Side-chain swaps in an antibody against a CASTOR ACT domain

A helix-borne glutamate, with several antibody side chains gathered around it, was the landmark of this site on a CASTOR ACT domain-containing protein from Actinomycetes. The binder was an antibody Fv, made of heavy-chain (HC) and light-chain (LC) variable domains. All structures and binding outcomes here came from computed predictions, and none was measured.

Target sequence: MPREYSVTITPQILRVLPGRHAIVAGRPSQGDEVAAFVDAPDDPTTVREARAGEETWRAISSHGSAHGLETAGMTASLLVPLAAADVGVFVTSTSRADLVHVAEAQLDLAVTALTEAGHVVER

Starting antibody: VH: EVQLVQSGPELKKPGASVKVSCKASGYNSTIHRVNWVRQAPGQGLEWMGWINAYINQLTYADDFKGRFVFSLDTSVSTAYLQISSLKAEDTAVYYCERIAEYSNWGQGTLVTVSS VL: DIQVTQSPSSLSASVGDRVTITCITSTDVGKMLNWYQQKPGKVPKLLISGAYILQPGVPSRFSGSGSGTDFTLTISSLQPEDVATYYCLQFFTPESTFGQGTKVEIK

In silico complex, binder last:
């Protein structure tokens, strides 16, 4: 029988942030409104304000949680329900929170999956 | 809008079994997480437990471990509560609550257990 | 086991009064506390999630506050349709717990 893993969901207060972003390969350009930059060695990636015609991503923040970052399973508590709902993600973290981007077309599905998992999502 | 419709009232004798159904309907009415809540006559709400298909979790409150079994058939959008070896103290209204972005409640199912 | 105690058990107030209901948990539950309303003869309804987040369609006279172990539901100006029993529910642990309820009546 295949080995199964389970994750205890730690409920969190999540907030859908207002920004509309694009996730693009490369370093930021002059004039970009940058939300995040990952300076990965062979794959730098920029999160910036989306332009007309680009696929738009929305950020969901865990900063509303009452628990500290040292609590085990906080990121997995977000990612497991999103993966179970087949929601694609781009994951970053700040010193105090996770910042999970989902495609705008999947935002309602993502919010539903997170609330069904036991989180509270503030739009 | 999602609506939850529960099965009708049940009158049972001690020792019998009952199965309460809770069917979700409406546009985009998926059912993956269901809380079960009991309210005995004249009493407050008791959280019985939940079933969550997203995370393969099934949790019963201590007082409901044993004779109470939750199940979920996603193919027909229906949650079930089965109570075996019924006792008079099981007389109550049983509610299902579907939790998604919004909370929806079934109309309740009165289960009466009397000799 | 997390114990959840509401106070008062019942209250009677006049239309227009400010009403405050308190919920105290035996352990820190962060903001993982919901408020429910059950009007006489009706099914329960979620009013506030996550201690402070007002649900759609709930009048703005309802508000919630608190964190940790002490939580408050406030009705800023009591209306006749607010006659109900109010319950808090902690959901910090996988096993959730309702408070015993607070019955609100009009004088």
């Amino acid at each position: 029988m295949p080995r199964e893993y389970s994750v205890t969901i730690t409920p969190q207060i999540l907030r859908v942030l207002p920004g509309r972003h694009a996730i693009v390969a490369g370093r930021p350009s002059q004039g970009d409104e940058v939300a995040a930059f990952v300076d990965a060695p062979d794959d730098p990636t920029t999160v910036r304000e989306a332009r007309a015609g680009e696929e738009t991503w929305r950020a969901i923040s865990s900063h509303g949680s009452a628990h500290g970052l040292e609590t085990a399973g906080m990121t997995a508590s977000l990612l497991v329900p999103l993966a179970a709902a087949d929601v694609g993600v781009f994951v970053t973290s700040t010193s105090r929170a996770d910042l999970v981007h989902v495609a705008e077309a999947q935002l309602d599905l993502a919010v539903t999956a997170l609330t069904e998992a036991g989180h509270v999502v503030e739009r | 809008e999602v609506q939850l419709v529960q099965s009708g009232p049940e009158l049972k004798k001690p020792g019998a079994s009952v199965k309460v159904s809770c069917k979700a309907s409406g546009y985009n009415s998926t059912i993956h997480r269901v809380n079960w809540v009991r309210q005995a006559p004249g009493q407050g709400l008791e959280w019985m437990g939940w079933i969550n298909a997203y995370i393969n979790q099934l949790t019963y409150a201590d007082d409901f471990k044993g004779r109470f079994v939750f199940s979920l058939d996603t193919s027909v959008s229906t949650a079930y509560l089965q109570i075996s070896s019924l006792k008079a103290e099981d007389t109550a209204v049983y509610y299902c609550e579907r939790i998604a972005e919004y909370s929806n409640w079934g109309q309740g199912t009165l289960v009466t257990v009397s000799s | 086991d997390i114990q959840v105690t509401q106070s008062p058990s019942s209250l009677s107030a006049s239309v227009g009064d400010r009403v405050t209901i308190t919920c105290i948990t035996s352990t820190d539950v962060g903001k993982m506390l919901n408020w429910y309303q059950q009007k006489p003869g009706k099914v329960p309804k979620l009013l506030i999630s996550g201690a402070y987040i007002l649900q759609p369609g709930v009048p703005s006279r309802f508000s919630g506050s608190g964190s940790g172990t002490d939580f408050t539901l406030t009705i800023s100006s009591l209306q006749p349709e607010d006659v109900a029993t109010y319950y808090c529910l902690q959901f910090f642990t996988p096993e959730s717990t309702f408070g015993q309820g607070t019955k609100v009546e009009i004088k």

Numbering runs sequentially along each chain, without an antibody numbering scheme. The glutamate, target Glu116, was contacted by HC His32, Arg33, Asn52, Tyr54 and Ala100. The LC lay against target Pro11 to Ile13, Val120 and Glu122. Each mutant was compared with the parent sequence, meaning the best design up to that point.

Mutant 1. The first swaps were LC G30R/F92L. Gly30, in CDR-L1, had no stable contact, and Phe92, in CDR-L3, only grazed target Pro11. The modelled interface improved, and both swaps were carried forward. Arg30 hydrogen-bonded to the backbone of target Pro11, while Leu92 remained at the fringe. A long polar side chain can reach groups that glycine cannot, but neither swap could be credited alone.

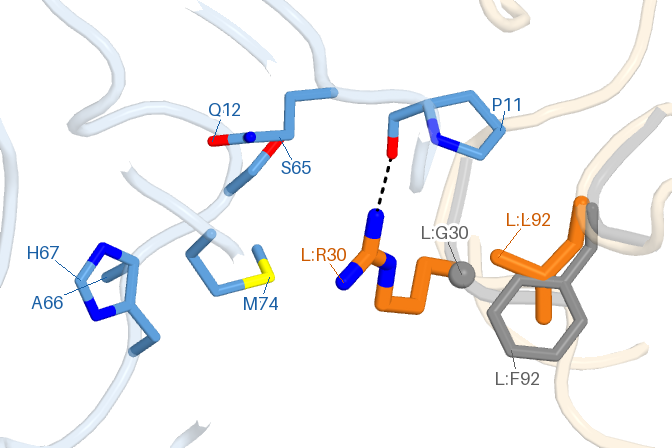
LC G30R/F92L near target Pro11, Gln12 and Ser65, with old side chains in gray, new ones in orange and target residues in blue. Dashes in these pictures mark polar contacts in a single prediction; the text counts only contacts that most of the models share.

Mutant 2. LC R30F put an aromatic ring in place of the arginine bonded to the target's Pro11 backbone. The calculation disfavored it. Phe30 rested against target His67, and HC Ile99 lost contact with target Thr115. A hydrophobic ring may have been a poor match for surroundings that offered polar backbone groups.

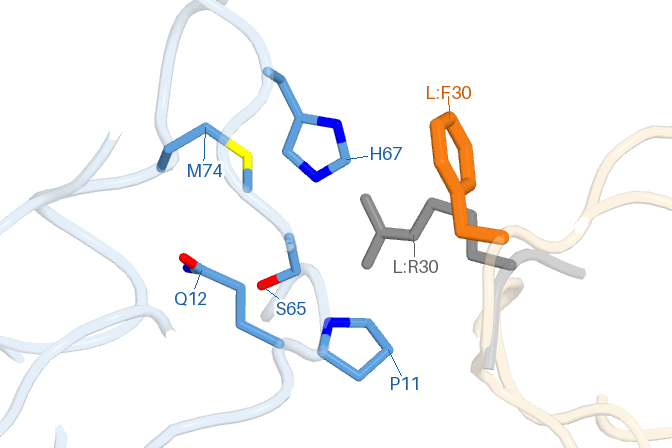
LC R30F with target Pro11, Ser65 and His67.

Mutant 3. In CDR-H2, HC I55M replaced an isoleucine that lay against target Ile9. The modelled interaction got stronger, and the swap joined the parent sequence. Met55 kept the Ile9 contact and also reached Val80 and Pro81 on a target helix. Its flexible side chain probably adapted to this surface more easily than one branched close to the backbone.

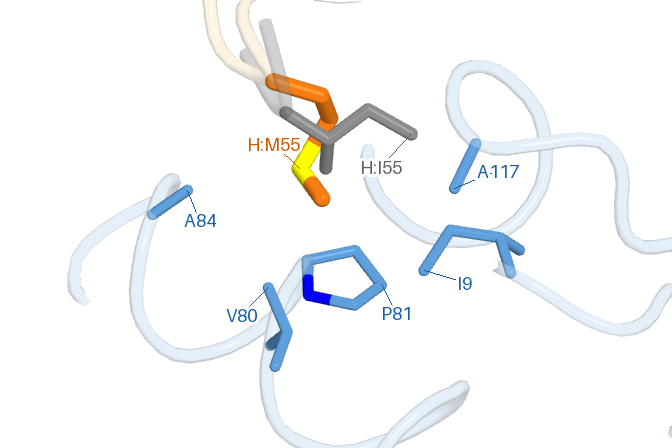
HC I55M with target Ile9, Val80 and Pro81.

Mutant 4. HC I99D introduced a charge in CDR-H3, where Ile99 had been packing against target Thr115. This mutant was far less likely to bind, by the model. Asp99 formed a main-chain hydrogen bond with target Glu116, but HC His32 and Asn52 lost contacts with that residue. Giving up nonpolar packing and placing a carboxylate near the glutamate were both plausible costs.

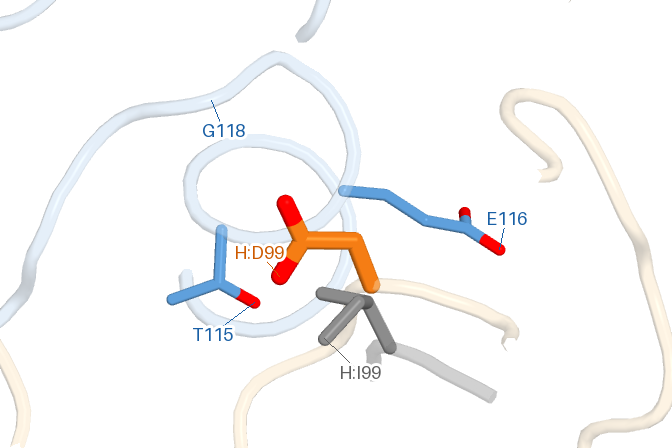
HC I99D with target Thr115 and Glu116.

Mutant 5. LC Phe91, in CDR-L3, sat against target Pro11 and Val120, and F91W enlarged its ring. The modelled interface deteriorated sharply. Trp91 kept both partners and added target Ile13, yet LC Met32 lost target Pro11, HC Ile99 lost target Thr115, and HC Arg33 lost its bond to the target's Glu116 backbone. The bulkier ring may have gained its contact by displacing the surrounding loops.

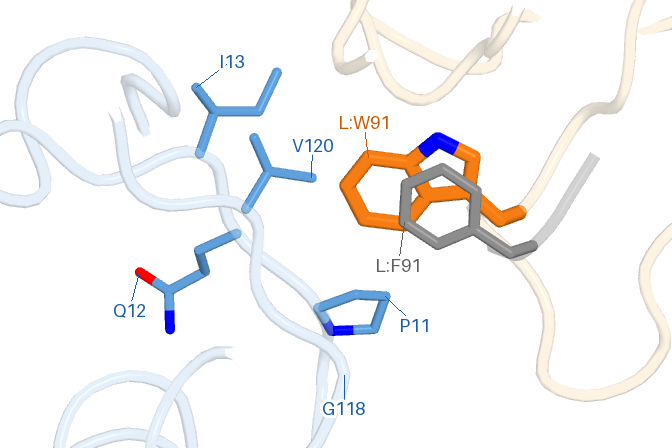
LC F91W with target Pro11, Ile13 and Val120.

Mutant 6. HC I99N exchanged the isoleucine on target Thr115 for a neutral amide. The swap was predicted to be harmful. Asn99 only brushed target Thr115 and Glu116, and LC Tyr52 lost its hydrogen bond to target Glu122. The penalty was smaller than with aspartate, suggesting that lost nonpolar packing hurt and that a negative charge added to the damage.

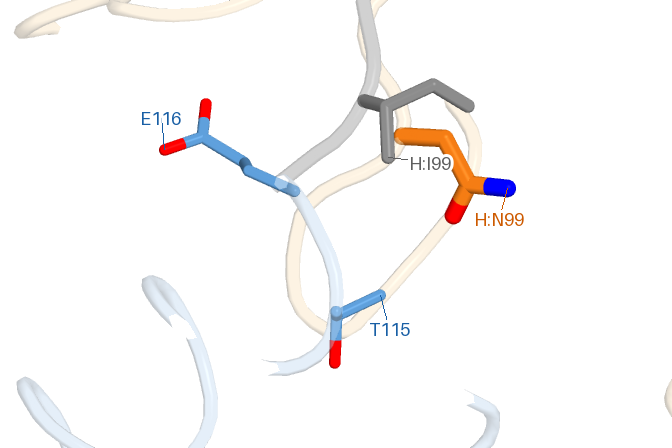
HC I99N with target Thr115 and Glu116.

Mutant 7. LC S49L/L92F altered a framework serine touching target Val120 and restored phenylalanine where Leu92 had skimmed target Pro11. The pair was strongly disfavored by the calculation. Leu49 still met Val120, and Phe92 hardly reached target Thr10 and Pro11. The bond from LC Arg30 to the target backbone disappeared, as did the packing of HC Ile99. Added bulk may have shifted the antibody, though either swap could have been responsible.

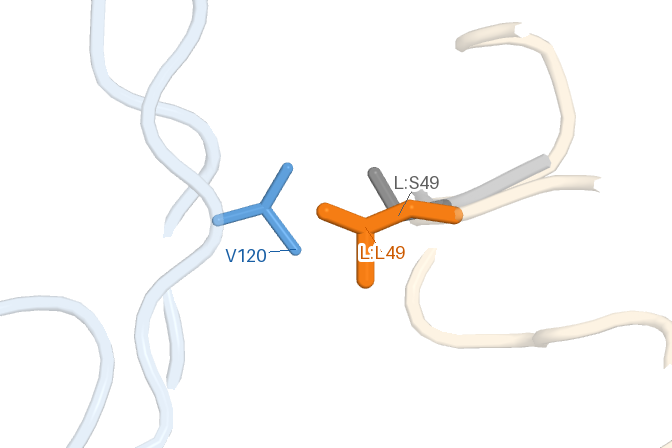
LC S49L with target Val120.

Mutant 8. HC N52Y replaced a CDR-H2 asparagine that hydrogen-bonded to the backbone of target Glu116. The model rated this mutant more likely to bind, and it became the parent sequence. Tyr52 packed against target Glu116 and Ala117, and HC Tyr54 gained target Ala84, although HC Met55 left target Pro81. A broad ring covering the end of the helix was apparently worth more than the hydrogen bond.

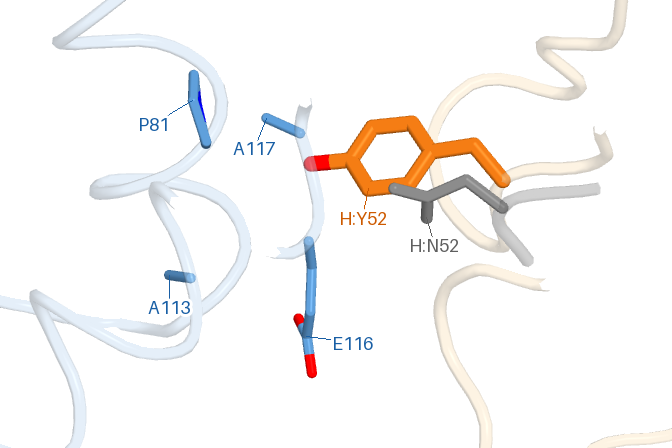
HC N52Y with target Glu116 and Ala117.

Mutant 9. LC R30L/F91Y changed Arg30, which by now packed on target Ser65 and bonded to its backbone, along with Phe91 on target Pro11 and Val120. The modelled interaction got weaker. Leu30 made only glancing contact with target Ile13, and Tyr91 held Val120 but not Pro11. A hydrophobic residue at LC position 30 or a hydroxyl in a nonpolar patch could each have been the cause.

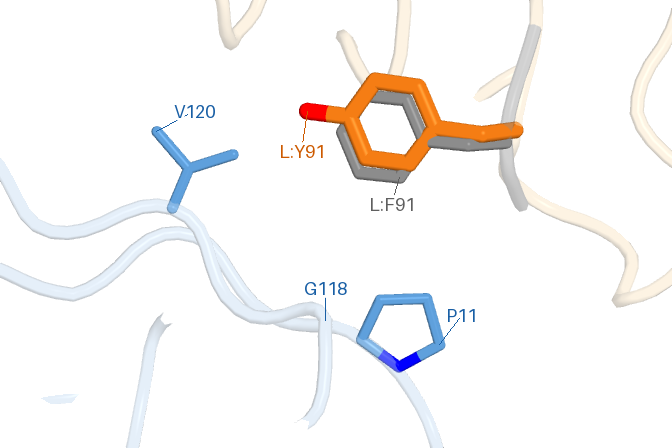
LC F91Y with target Pro11 and Val120.

Mutant 10. HC Y52S cut the ring lying on target Glu116 and Ala117 down to a serine. A large deterioration of the modelled interface followed. Ser52 found no lasting partner, and the return of HC Met55 to target Pro81 did not compensate. Serine, asparagine and tyrosine together suggested that this position needed enough size to reach and cover the helix.

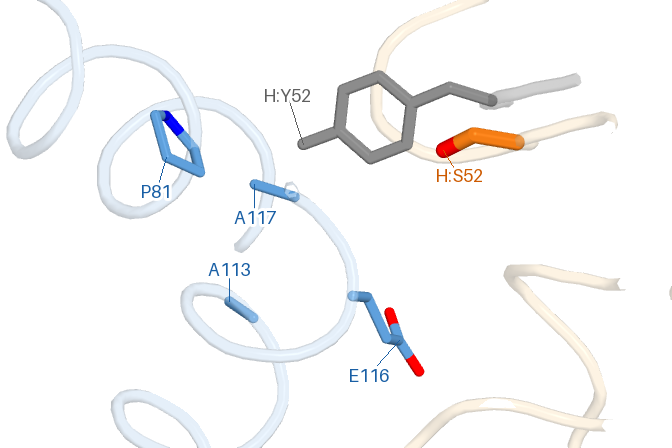
HC Y52S with target Glu116 and Ala117.

Mutant 11. HC E101N replaced a CDR-H3 glutamate that formed a salt bridge with target Arg123 and packed on target Val111, while lying near the like charge of target Asp108. The prediction was that this swap was harmful. Asn101 was left with a backbone hydrogen bond to target Thr115. The salt bridge and packing seemed to have outweighed any repulsion from Asp108.

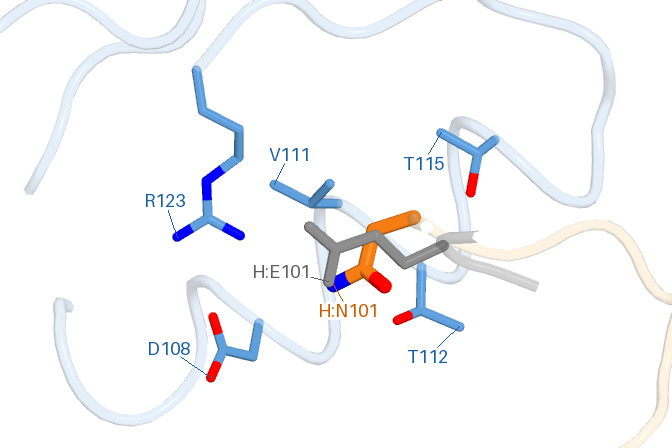
HC E101N with target Asp108, Val111, Thr115 and Arg123.

Mutant 12. LC R30E reversed the charge of the arginine engaging target Ser65. It was predicted to be harmless but brought no gain, so arginine stayed. Glu30 had no persistent contact, which implied that the arginine's hydrogen bond was dispensable. Given the phenylalanine result, being polar may have mattered more here than the sign of the charge.

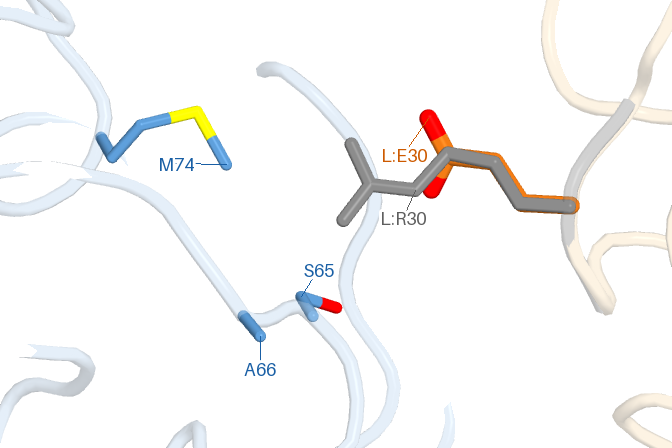
LC R30E with target Ser65 and Ala66.

Mutant 13. HC M55D put a carboxylate in place of the methionine, which at this stage rested on target Val7. The modelled interface was essentially unchanged, and the parent sequence was retained. Asp55 formed a salt bridge with target Arg3. That pairing may have offset the lost packing, giving this position a second way to engage the target.

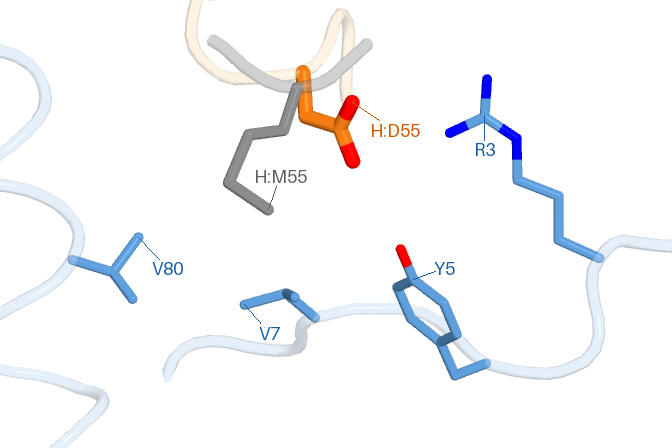
HC M55D with target Arg3 and Val7.

Mutant 14. HC Y54I replaced the CDR-H2 ring that touched target Ala84. The calculation neither favored nor disfavored the swap, and it was not kept. Ile54 made only marginal contact with target Ala84 and Glu116, so the ring probably contributed little in this parent sequence.

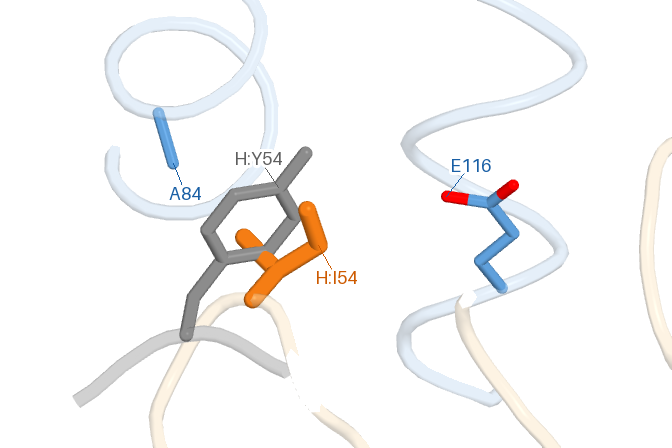
HC Y54I with target Ala84 and Glu116.

Mutant 15. HC Q57N/LC F91Y shortened a CDR-H2 glutamine bonded to the backbone of target Val7 and added a hydroxyl to the ring on target Pro11 and Val120. The modelled interaction became much weaker. Asn57 preserved the hydrogen bond, but Tyr91 lost Val120, and HC Glu101 moved off target Val111. Tyr91 had now shed a nonpolar partner in both mutants containing it, which made it a suspect, although it was never tested alone.

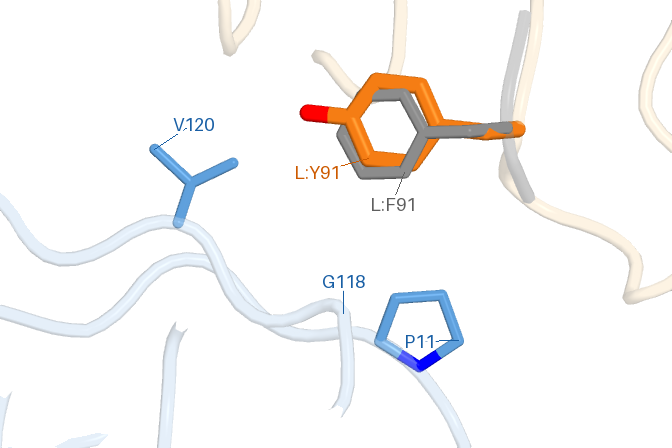
LC F91Y with target Pro11, Gly118 and Val120.

The best design overall was mutant 8, carrying HC N52Y/I55M and LC G30R/F92L. The calculation favored it far above the starting antibody, and its predicted interface was of moderate confidence.

Final antibody: VH: EVQLVQSGPELKKPGASVKVSCKASGYNSTIHRVNWVRQAPGQGLEWMGWIYAYMNQLTYADDFKGRFVFSLDTSVSTAYLQISSLKAEDTAVYYCERIAEYSNWGQGTLVTVSS VL: DIQVTQSPSSLSASVGDRVTITCITSTDVRKMLNWYQQKPGKVPKLLISGAYILQPGVPSRFSGSGSGTDFTLTISSLQPEDVATYYCLQFLTPESTFGQGTKVEIK

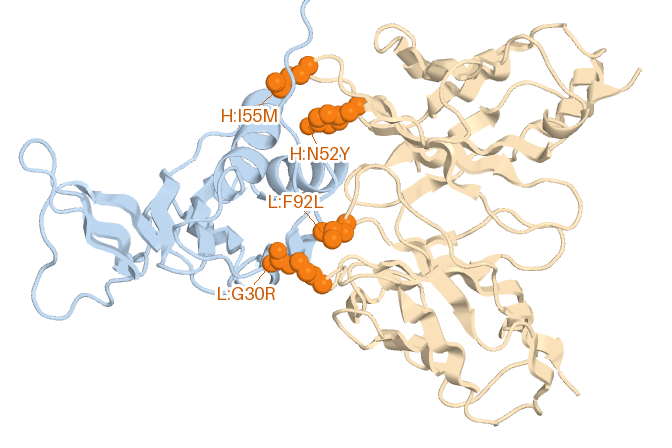
The final complex, with the target in pale blue, the antibody in pale orange and side chains that differ from the start as orange spheres.

On this target, the predictions favored covering the helix that bears Thr115, Glu116 and Ala117. That meant a large aromatic side chain at HC position 52 and a nonpolar one at HC 99, with HC His32 and Arg33 supplying hydrogen bonds to Glu116. They also favored HC Glu101 paired with target Arg123, and phenylalanine at LC 91 against target Pro11 and Val120.

Other positions allowed more choice. LC 30 accepted arginine or glutamate, HC 55 methionine or aspartate, and HC 54 tyrosine or isoleucine. The changes to avoid, by the model, were a tiny residue at HC 52, a polar or especially an acidic one at HC 99, loss of the HC 101 carboxylate, tryptophan at LC 91 and phenylalanine at LC 30. Tyrosine at LC 91 and leucine at LC 30 or 49 were disfavored too, but the evidence came only from paired swaps.